Client: Which surface of the target, large ribosomal subunit protein uL23, does this nanobody cover?

The target sequence is: MNIHEIIRRPILTEKSVRGNEAGKYTFEVAPGANKLAVKQAVEGIFSVQVRKVNVINIPGRVRRRGRYTYTSARMRKAIVTLAPGQKIDLESLT

The starting nanobody is: EVQLQASGGGLVQAGGSLRLSCAASRSVSSMINFGWYRQAPGKQRELVASINRSGNTLYPDSVKGRFAISRDNAENTVYLQMNSLKPEDTAVYYCNTFDRRFREFWGQGTQVTVSS

Predicted complex (target, then binder):
């Protein structure tokens, strides 16, 4: 898998934004993206050194909307920990 | 979308220098980054330099200290200065960029050949 298919978008929640202060950044990534692929993609795109990557599959969940049920979409996310003193300016992406 | 045009490749003796250019069809300041990659025959494409919007750069150890990426917003051009070239630097060099929606755009390659 090459780097232009790896990073889909930043995930900006209250929890993930709190992590940014500790040098941790969360992204939705392509299905099947591994830690090395994510590390290389983040380093290439943002010109930062990546110390650690954790990848997480979020399974689809059965949800209810009134009397209807459906399965929410699956997602793969990555939590990227940068080397000390490194940061990503996510505000420039909005 | 953006179109990228890479140029400046050629044949050079070991120890020599070359400067590659990557002209962009849109303002370079509207992109989130620019990168230079290279691919030698039979090998995977690898990053050799990147620059983000803030001007921060990243280089792999194989080229650190020898290659320098820079950007000229007025000319809508990104450069790769390559010094102290070695035969192992022989490859096709490509520039790329990402927009704010993470769409990736690549230039055509330019051949760099370093003779011993």
């Amino acid at each position: 898998m090459n780097i232009h298919e790896i990073i889909r978008r930043p995930i900006l929640t209250e929890k993930s934004v709190r992590g940014n202060e500790a040098g941790k950044y969360t992204f939705e990534v392509a299905p099947g993206a591994n830690k090395l692929a994510v590390k290389q993609a983040v380093e290439g795109i943002f010109s930062v050194q990546v110390r650690k990557v954790n990848v997480i599959n979020i399974p689809g969940r059965v949800r209810r909307r009134g009397r209807y049920t459906y399965t929410s979409a699956r997602m793969r996310k990555a939590i990227v920990t940068l080397a000390p003193g490194q940061k990503i300016d996510l505000e420039s992406l909005t | 979308e953006v179109q990228l045009q890479a140029s400046g490749g050629g044949l050079v003796q070991a120890g020599g220098s070359l400067r590659l250019s990557c002209a962009a069809s849109r303002s370079v300041s509207s992109m989130i980054n620019f990168g230079w990659y290279r691919q030698a025959p039979g090998k995977q494409r690898e990053l050799v330099a990147s620059i983000n919007r803030s001007g921060n750069t990243l280089y792999p150890d194989s080229v650190k200290g020898r290659f320098a990426i820079s950007r000229d917003n007025a000319e809508n051009t990104v450069y790769l200065q390559m010094n102290s070239l070695k035969p192992e630097d022989t490859a096709v060099y490509y520039c790329n960029t990402f927009d704010r929606r993470f769409r990736e755009f690549w230039g055509q390659g330019t051949q760099v050949t370093v003779s011993s």

Consultant: It covers a helix end and the following loop, around target Glu43 to Ser47, plus nearby residues from both ends of the target chain. All structures and binding outcomes here are computed predictions, not measurements. Numbering runs sequentially along each chain, without an antibody scheme.

Client: The first step is p.Asp99Glu in the binder's CDR3, where the aspartate has no consistent target contact. What happens?

Consultant: Predicted binding is much weaker, and the nanobody cannot be placed reliably. The contacts don't explain this; perhaps Asp99 supports the loop's shape. The starting design remains the parent sequence, on which edits are made.

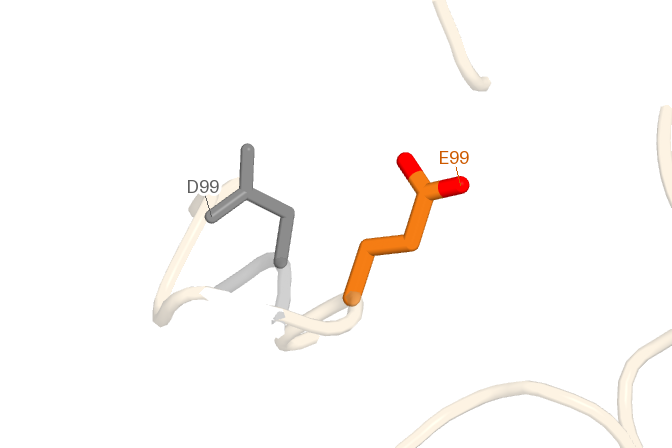
Close-up of p.Asp99Glu, with the old side chain gray and the new orange; target residues, otherwise blue, are too distant to appear. Dashes in these pictures mark polar contacts in a single prediction; only those that persist from model to model count as bonds in the text.

Client: What about p.Ile32Thr, p.Asn52Met and p.Asn96Trp? In CDR1, Ile32 rests against target Ile45 and Leu93. In CDR2, Asn52 hydrogen-bonds to target Ser47 and the Phe46 backbone. Asn96 has no stable contact.

Consultant: Together they are predicted to impair binding severely, leaving no dependable pose. Lost hydrophobic contact, lost hydrogen bonding or the tryptophan's bulk could each be responsible.

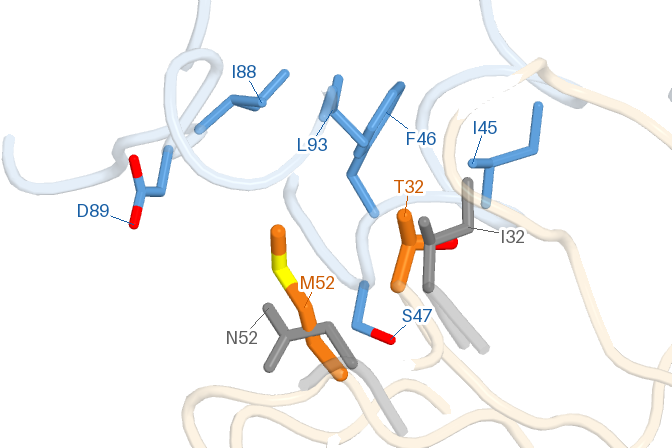
The edits p.Asn52Met and p.Ile32Thr beside target Ile45, Phe46, Ser47 and Leu93.

Client: And p.Asn33Arg, p.Asn52Gly and p.Arg53Phe? Asn33 hydrogen-bonds to the target backbone at Gly44 and Ile45, Asn52 does so at Phe46, and Arg53 grazes target Ser92.

Consultant: Predicted affinity is far lower, with no convincing complex. Removing both amides plausibly loosens the hold on the target's backbone, though no edit is isolated.

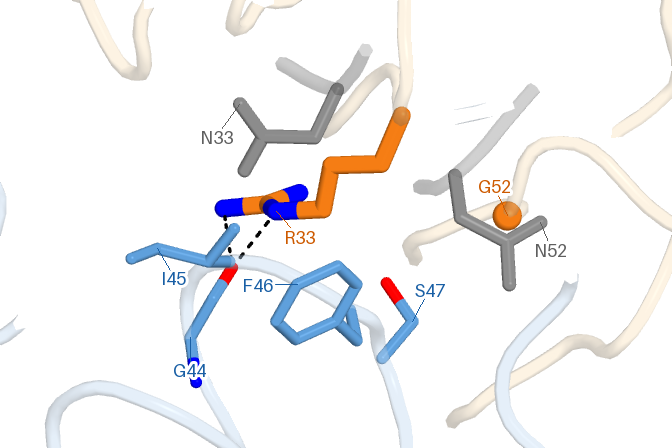
The edits p.Asn33Arg and p.Asn52Gly with target Gly44 through Ser47.

Client: Next come p.Asn52Tyr, p.Asn56Leu and p.Phe102Leu. Asn52 bonds to target Phe46 and Ser47, Asn56 brushes that serine, and Phe102 lies against target Ile7, Arg9, Pro10, Phe46 and Leu93.

Consultant: Predicted binding is far weaker, and the placement is uncertain. Replacing binder Asn52 is again a suspect, but the edits cannot be separated here.

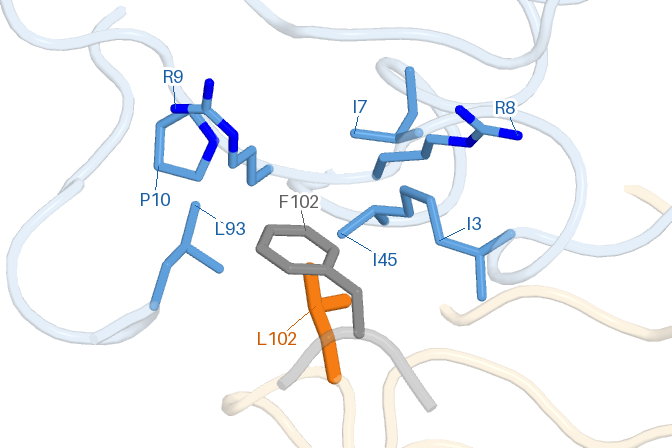
The edit p.Phe102Leu near target Ile7, Arg9, Pro10 and Leu93.

Client: What does p.Phe102Leu do alone, at that same largely hydrophobic patch?

Consultant: It is predicted to improve binding and enters the parent sequence. Leu102 touches only target Arg9 and Leu93, while binder Arg100 gains a backbone-to-backbone hydrogen bond with target Thr94. Binder Ile32 loses target Ile45, and binder Ile51 its bond to target Ser47. The smaller side chain may let CDR3 settle against the target's tail. This also points to the CDR2 edits as the previous step's problem.

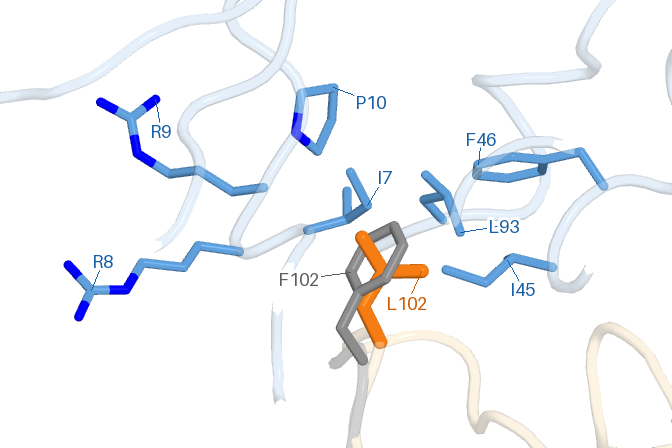
The edit p.Phe102Leu among target Ile7, Arg9, Pro10, Phe46 and Leu93.

Client: How about p.Ser50Gly, p.Arg53Asn and p.Arg100Phe? Ser50 touches target Gly44 and hydrogen-bonds to Ser47, Arg53 skims target Ser92, and Arg100 bonds to the target backbone at Ser92 and Thr94.

Consultant: Predicted affinity is higher, and all three are carried forward. Gly50 scarcely reaches target Ser47, Asn53 has no lasting contact, and Phe100 leans on target Ser92. Binder Ile32 now meets target Ile45 and Phe46, and binder Asn33 bonds to target Ser47, so closer seating of CDR1 may outweigh the lost bonds.

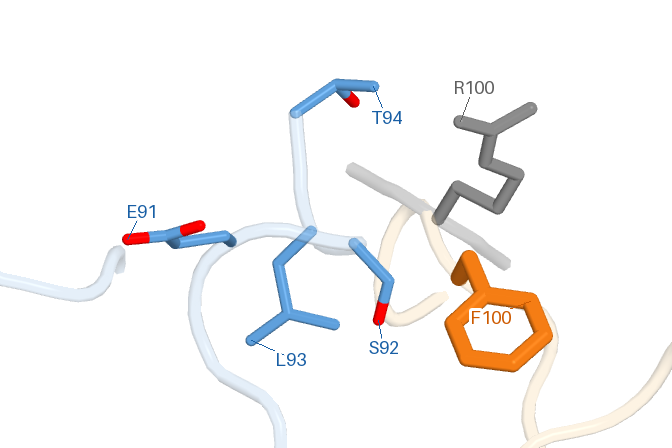
The edit p.Arg100Phe beside target Glu91 through Thr94.

Client: Then p.Asn33Ile, p.Phe100Tyr and p.Glu104Ser? Asn33 bonds to target Gly44, Ile45 and Ser47, Phe100 touches target Ser92, and Glu104 hydrogen-bonds to target His4.

Consultant: This step is predicted to impair binding greatly, and no reliable arrangement emerges. Isoleucine cannot replace the amide's hydrogen bonds, although the other edits may contribute.

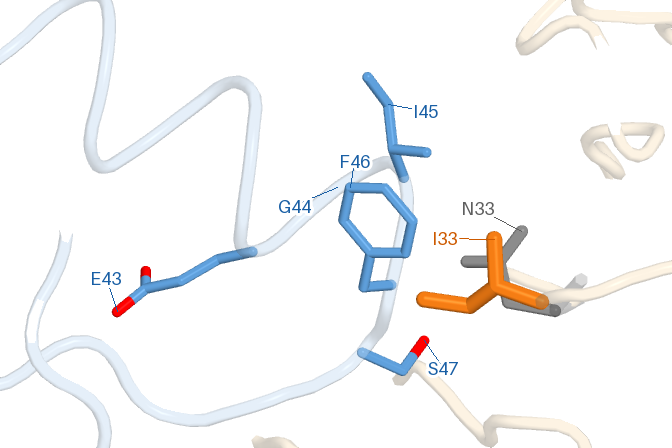
The edit p.Asn33Ile, overlaid on the parent's pose, with target Glu43 through Ser47.

Client: What if p.Asn33Gly alone removes that hydrogen-bonding side chain?

Consultant: Predicted binding is weaker. Gly33 only brushes target Ile45, and binder Asn52 also loses a bond to the target's Ser47 backbone. Asn33 probably anchors the helix end, where backbone groups are free to take polar partners.

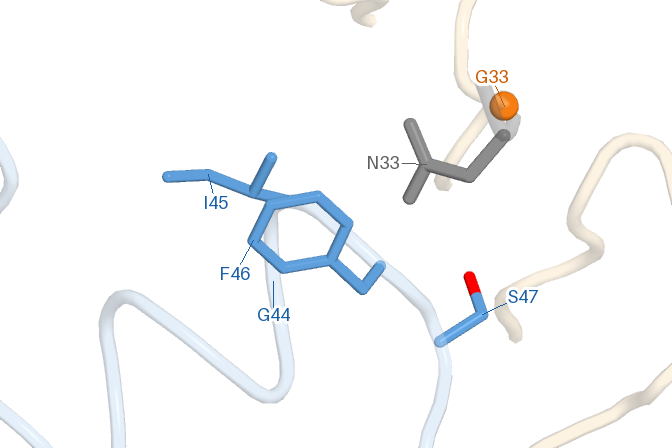
The edit p.Asn33Gly facing target Gly44 through Ser47.

Client: Consider p.Asn56Phe, p.Leu58Glu and p.Phe98Ile. Here Asn56 bonds to the target's Ser47 backbone, Leu58 covers target Glu43 and Ser47 through Gln49, and Phe98 meets target Gly44 and Ile45.

Consultant: Predicted affinity is much lower, without a trustworthy pose. A glutamate near target Glu43 could be repelled, though that is only one candidate cause.

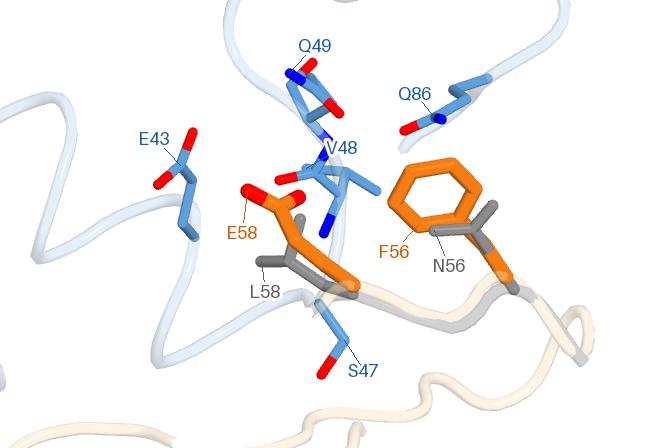
The edits p.Leu58Glu and p.Asn56Phe, overlaid on the parent's pose, near target Glu43, Ser47 and Gln49.

Client: And p.Gly50Ser, p.Leu58Phe and p.Phe100Arg? Gly50 hardly contacts target Ser47, Leu58 covers the patch just described, and Phe100 sits on target Ser92.

Consultant: Predicted binding is stronger, making this the parent sequence. The pose shifts: Ser50 hydrogen-bonds to target Ser47 and the Glu43 backbone, Phe58 lies across target Glu43, Ser47 and Gln49, and Arg100 regains target Thr94. The binder's framework Leu47 picks up target Gln40 and Glu43, while CDR1 gives up its recent gains. Restored hydrogen bonds and a broad ring may work together.

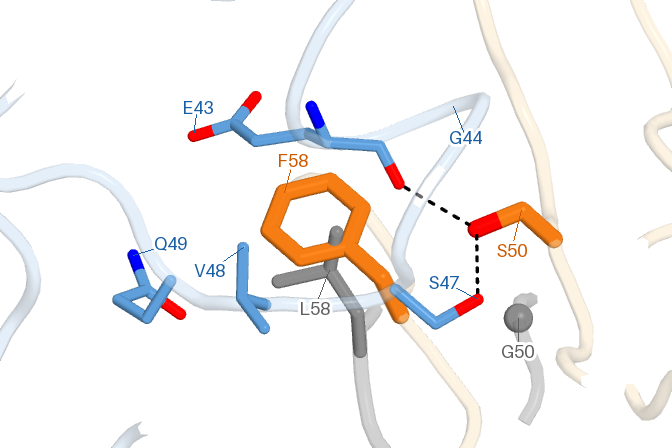
The edits p.Leu58Phe and p.Gly50Ser with target Glu43, Gly44, Ser47 and Gln49.

Client: What about p.Asn52Ala, where the asparagine bonds to the target's Phe46 backbone and nestles against Ser47?

Consultant: It is predicted to impair binding. Ala52 keeps only its backbone bond to target Ser47, suggesting that the amide side chain itself matters.

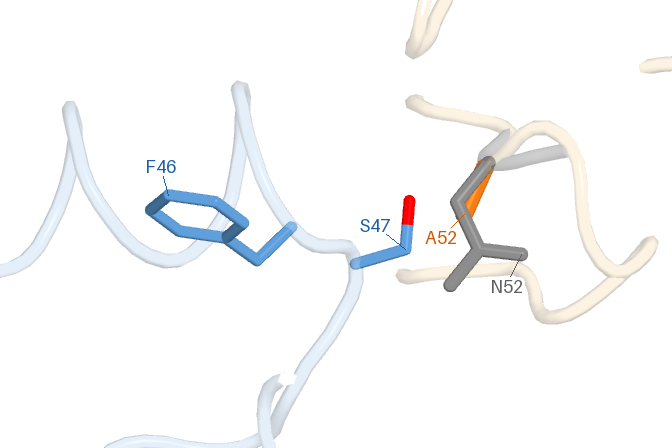
The edit p.Asn52Ala beside target Phe46 and Ser47.

Client: Next are p.Ser54Arg, p.Asn56Arg and p.Phe98His. Ser54 has no regular partner, Asn56 grazes target Ser47, and Phe98 rests on target Ile45.

Consultant: Predicted affinity is about the same, so the parent sequence stays. Arg54 forms a salt bridge with target Asp89, Arg56 bonds to target Ser47 and Gln86, and His98 keeps target Ile45. Binder Asn33 loses its bond to target Gly44. The new polar contacts may only repay the cost of shedding water and ordering long side chains.

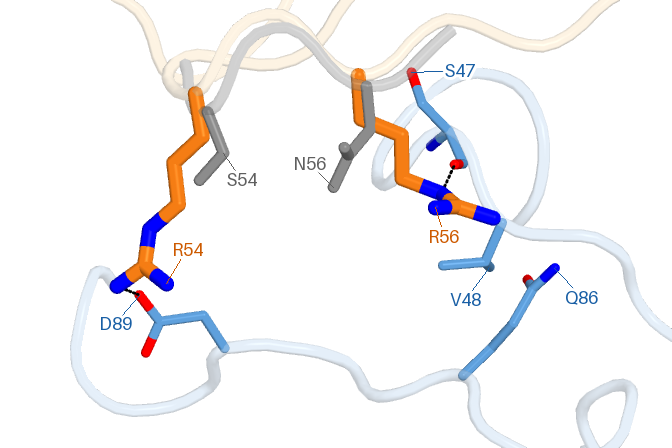
The edits p.Asn56Arg and p.Ser54Arg with target Ser47, Gln86 and Asp89.

Client: How do p.Phe34Leu, p.Asn52Ile and p.Phe58Thr fare? Phe34 skims target Gly44, Asn52 holds target Phe46 and Ser47, and Phe58 covers target Glu43, Ser47 and Gln49.

Consultant: Predicted binding is much weaker, with no credible placement. Losing both the amide and the ring at 58 probably undermines CDR2, though their shares are unknown.

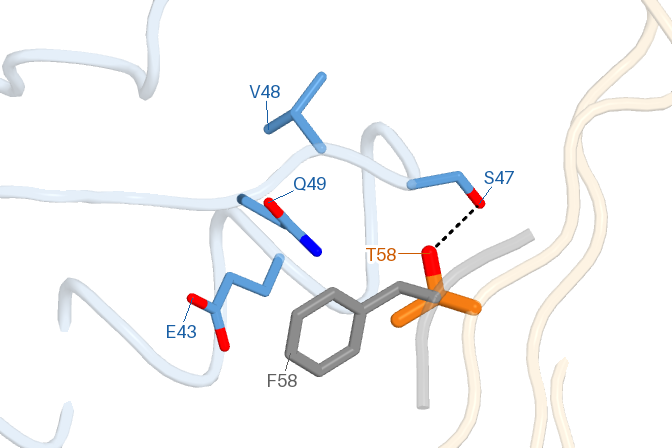
The edit p.Phe58Thr near target Glu43 and Ser47 through Gln49.

Client: And p.Asn56Arg alone, replacing that faint contact with target Ser47?

Consultant: Predicted binding is essentially unchanged, and the edit is not kept. Arg56 hydrogen-bonds to target Ser47, and binder Trp106 reaches target Ile3, but these additions apparently bring little net benefit.

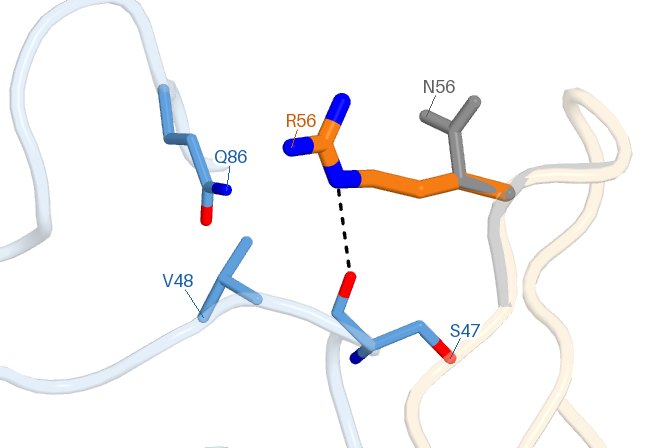
The edit p.Asn56Arg beside target Ser47, Val48 and Gln86.

Client: What of p.Phe98His alone, where the ring meets target Ile45?

Consultant: Predicted affinity holds roughly level, leaving the parent sequence in place. His98 retains that contact, although binder Asn33 loses its bond to target Gly44. Either flat ring seems adequate.

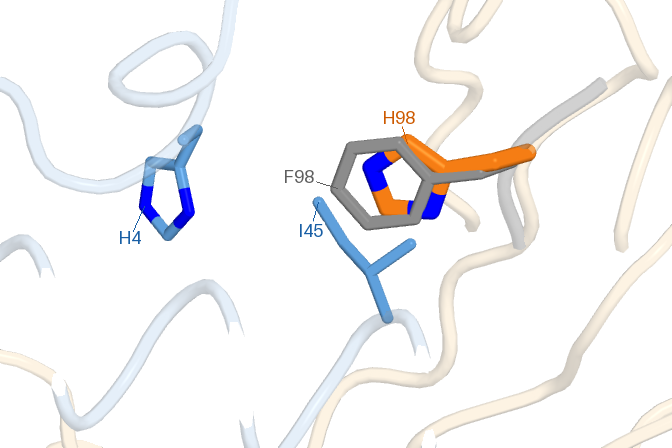
The edit p.Phe98His with target His4 and Ile45.

Client: Then p.Asn33Asp, p.Ser50Ala and p.Phe98Leu? Asn33 bonds to target Gly44 and Ile45, Ser50 to target Glu43 and Ser47, and Phe98 touches target Ile45.

Consultant: They are predicted to impair binding sharply, leaving the pose unresolved. Aspartate and alanine side chains cannot normally donate hydrogen bonds to backbone carbonyls, a plausible cause alongside the lost ring.

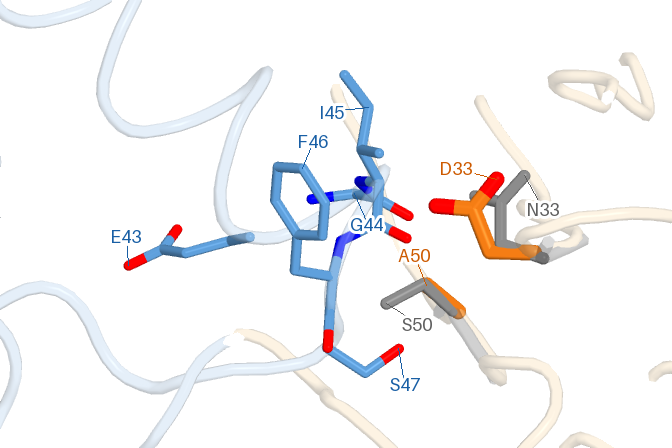
The edits p.Asn33Asp and p.Ser50Ala, overlaid on the parent's pose, with target Glu43 through Ser47.

Client: How about p.Asn56His, where the asparagine lightly touches target Ser47?

Consultant: Predicted binding is much the same, so Asn56 stays. Histidine touches that serine just as lightly, suggesting a peripheral position.

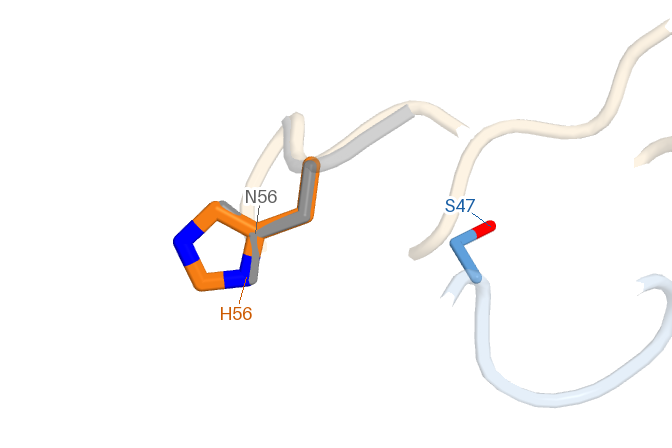
The edit p.Asn56His beside target Ser47.

Client: And p.Asn53Arg, p.Leu102Phe and p.Glu104Gln? Asn53 has no persistent contact, Leu102 touches target Leu93, and Glu104 bonds through its backbone to target Glu5, despite their like charges.

Consultant: Predicted affinity is far lower. Arg53 finds no steady partner, Phe102 spreads over target Ile7, Pro10, Ile45, Phe46 and Leu93, and Gln104 only grazes target His4 and Glu5. Binder Arg100 loses its backbone bond to target Thr94. The larger ring may displace CDR3, consistent with the earlier leucine result, but the other edits could contribute.

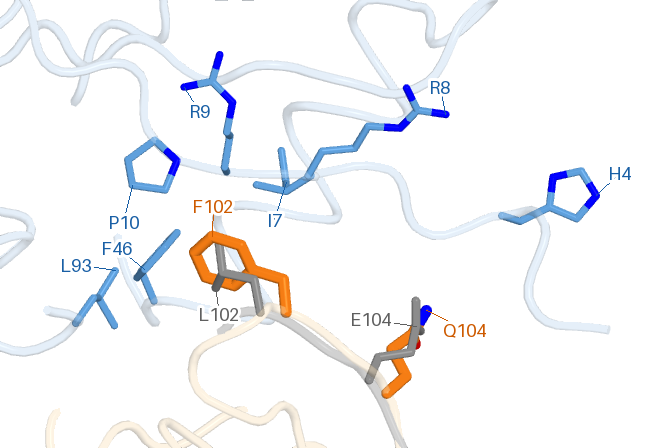
The edits p.Leu102Phe and p.Glu104Gln near target His4, Ile7, Pro10, Phe46 and Leu93.

Client: Which design is best overall?

Consultant: The one carrying p.Arg53Asn, p.Leu58Phe and p.Phe102Leu, with a confidently modelled interface and far stronger predicted binding than the start.

Its sequence is: EVQLQASGGGLVQAGGSLRLSCAASRSVSSMINFGWYRQAPGKQRELVASINNSGNTFYPDSVKGRFAISRDNAENTVYLQMNSLKPEDTAVYYCNTFDRRLREFWGQGTQVTVSS

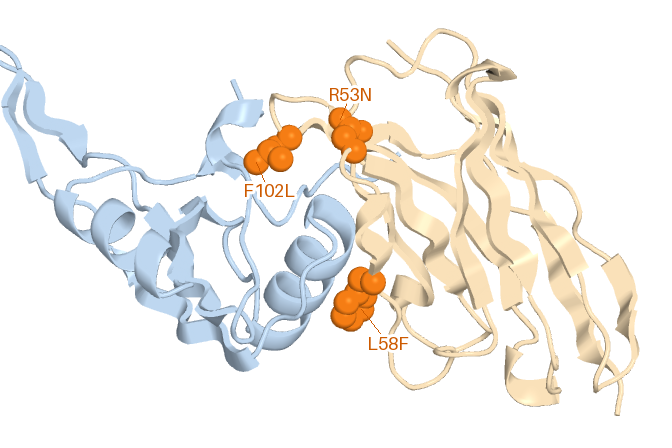
The final complex, target pale blue and binder pale orange, with side chains differing from the start as orange spheres.

Client: So what does this target want from a binder?

Consultant: The predictions favor small, neutral hydrogen-bond donors facing target Glu43 through Ser47: binder Asn33 and Asn52, each supported by a single edit, with Ser50 alongside, though glycine there also features in a predicted improvement. Around them, they favor hydrophobic cover: binder Ile32 and Leu102 on target Leu93, Leu47 against the target helix, a ring at 98 on target Ile45, and Phe58, whose contribution is not isolated. Leucine is preferred to phenylalanine at binder 102, perhaps because it lets the backbone of Arg100 reach target Thr94.

They argue against replacing binder Asn33 or Asn52, lengthening Asp99 and, more tentatively, putting an acid at 58 or changing Glu104. Extra polar contacts from binder positions 54 and 56 bring no clear predicted gain.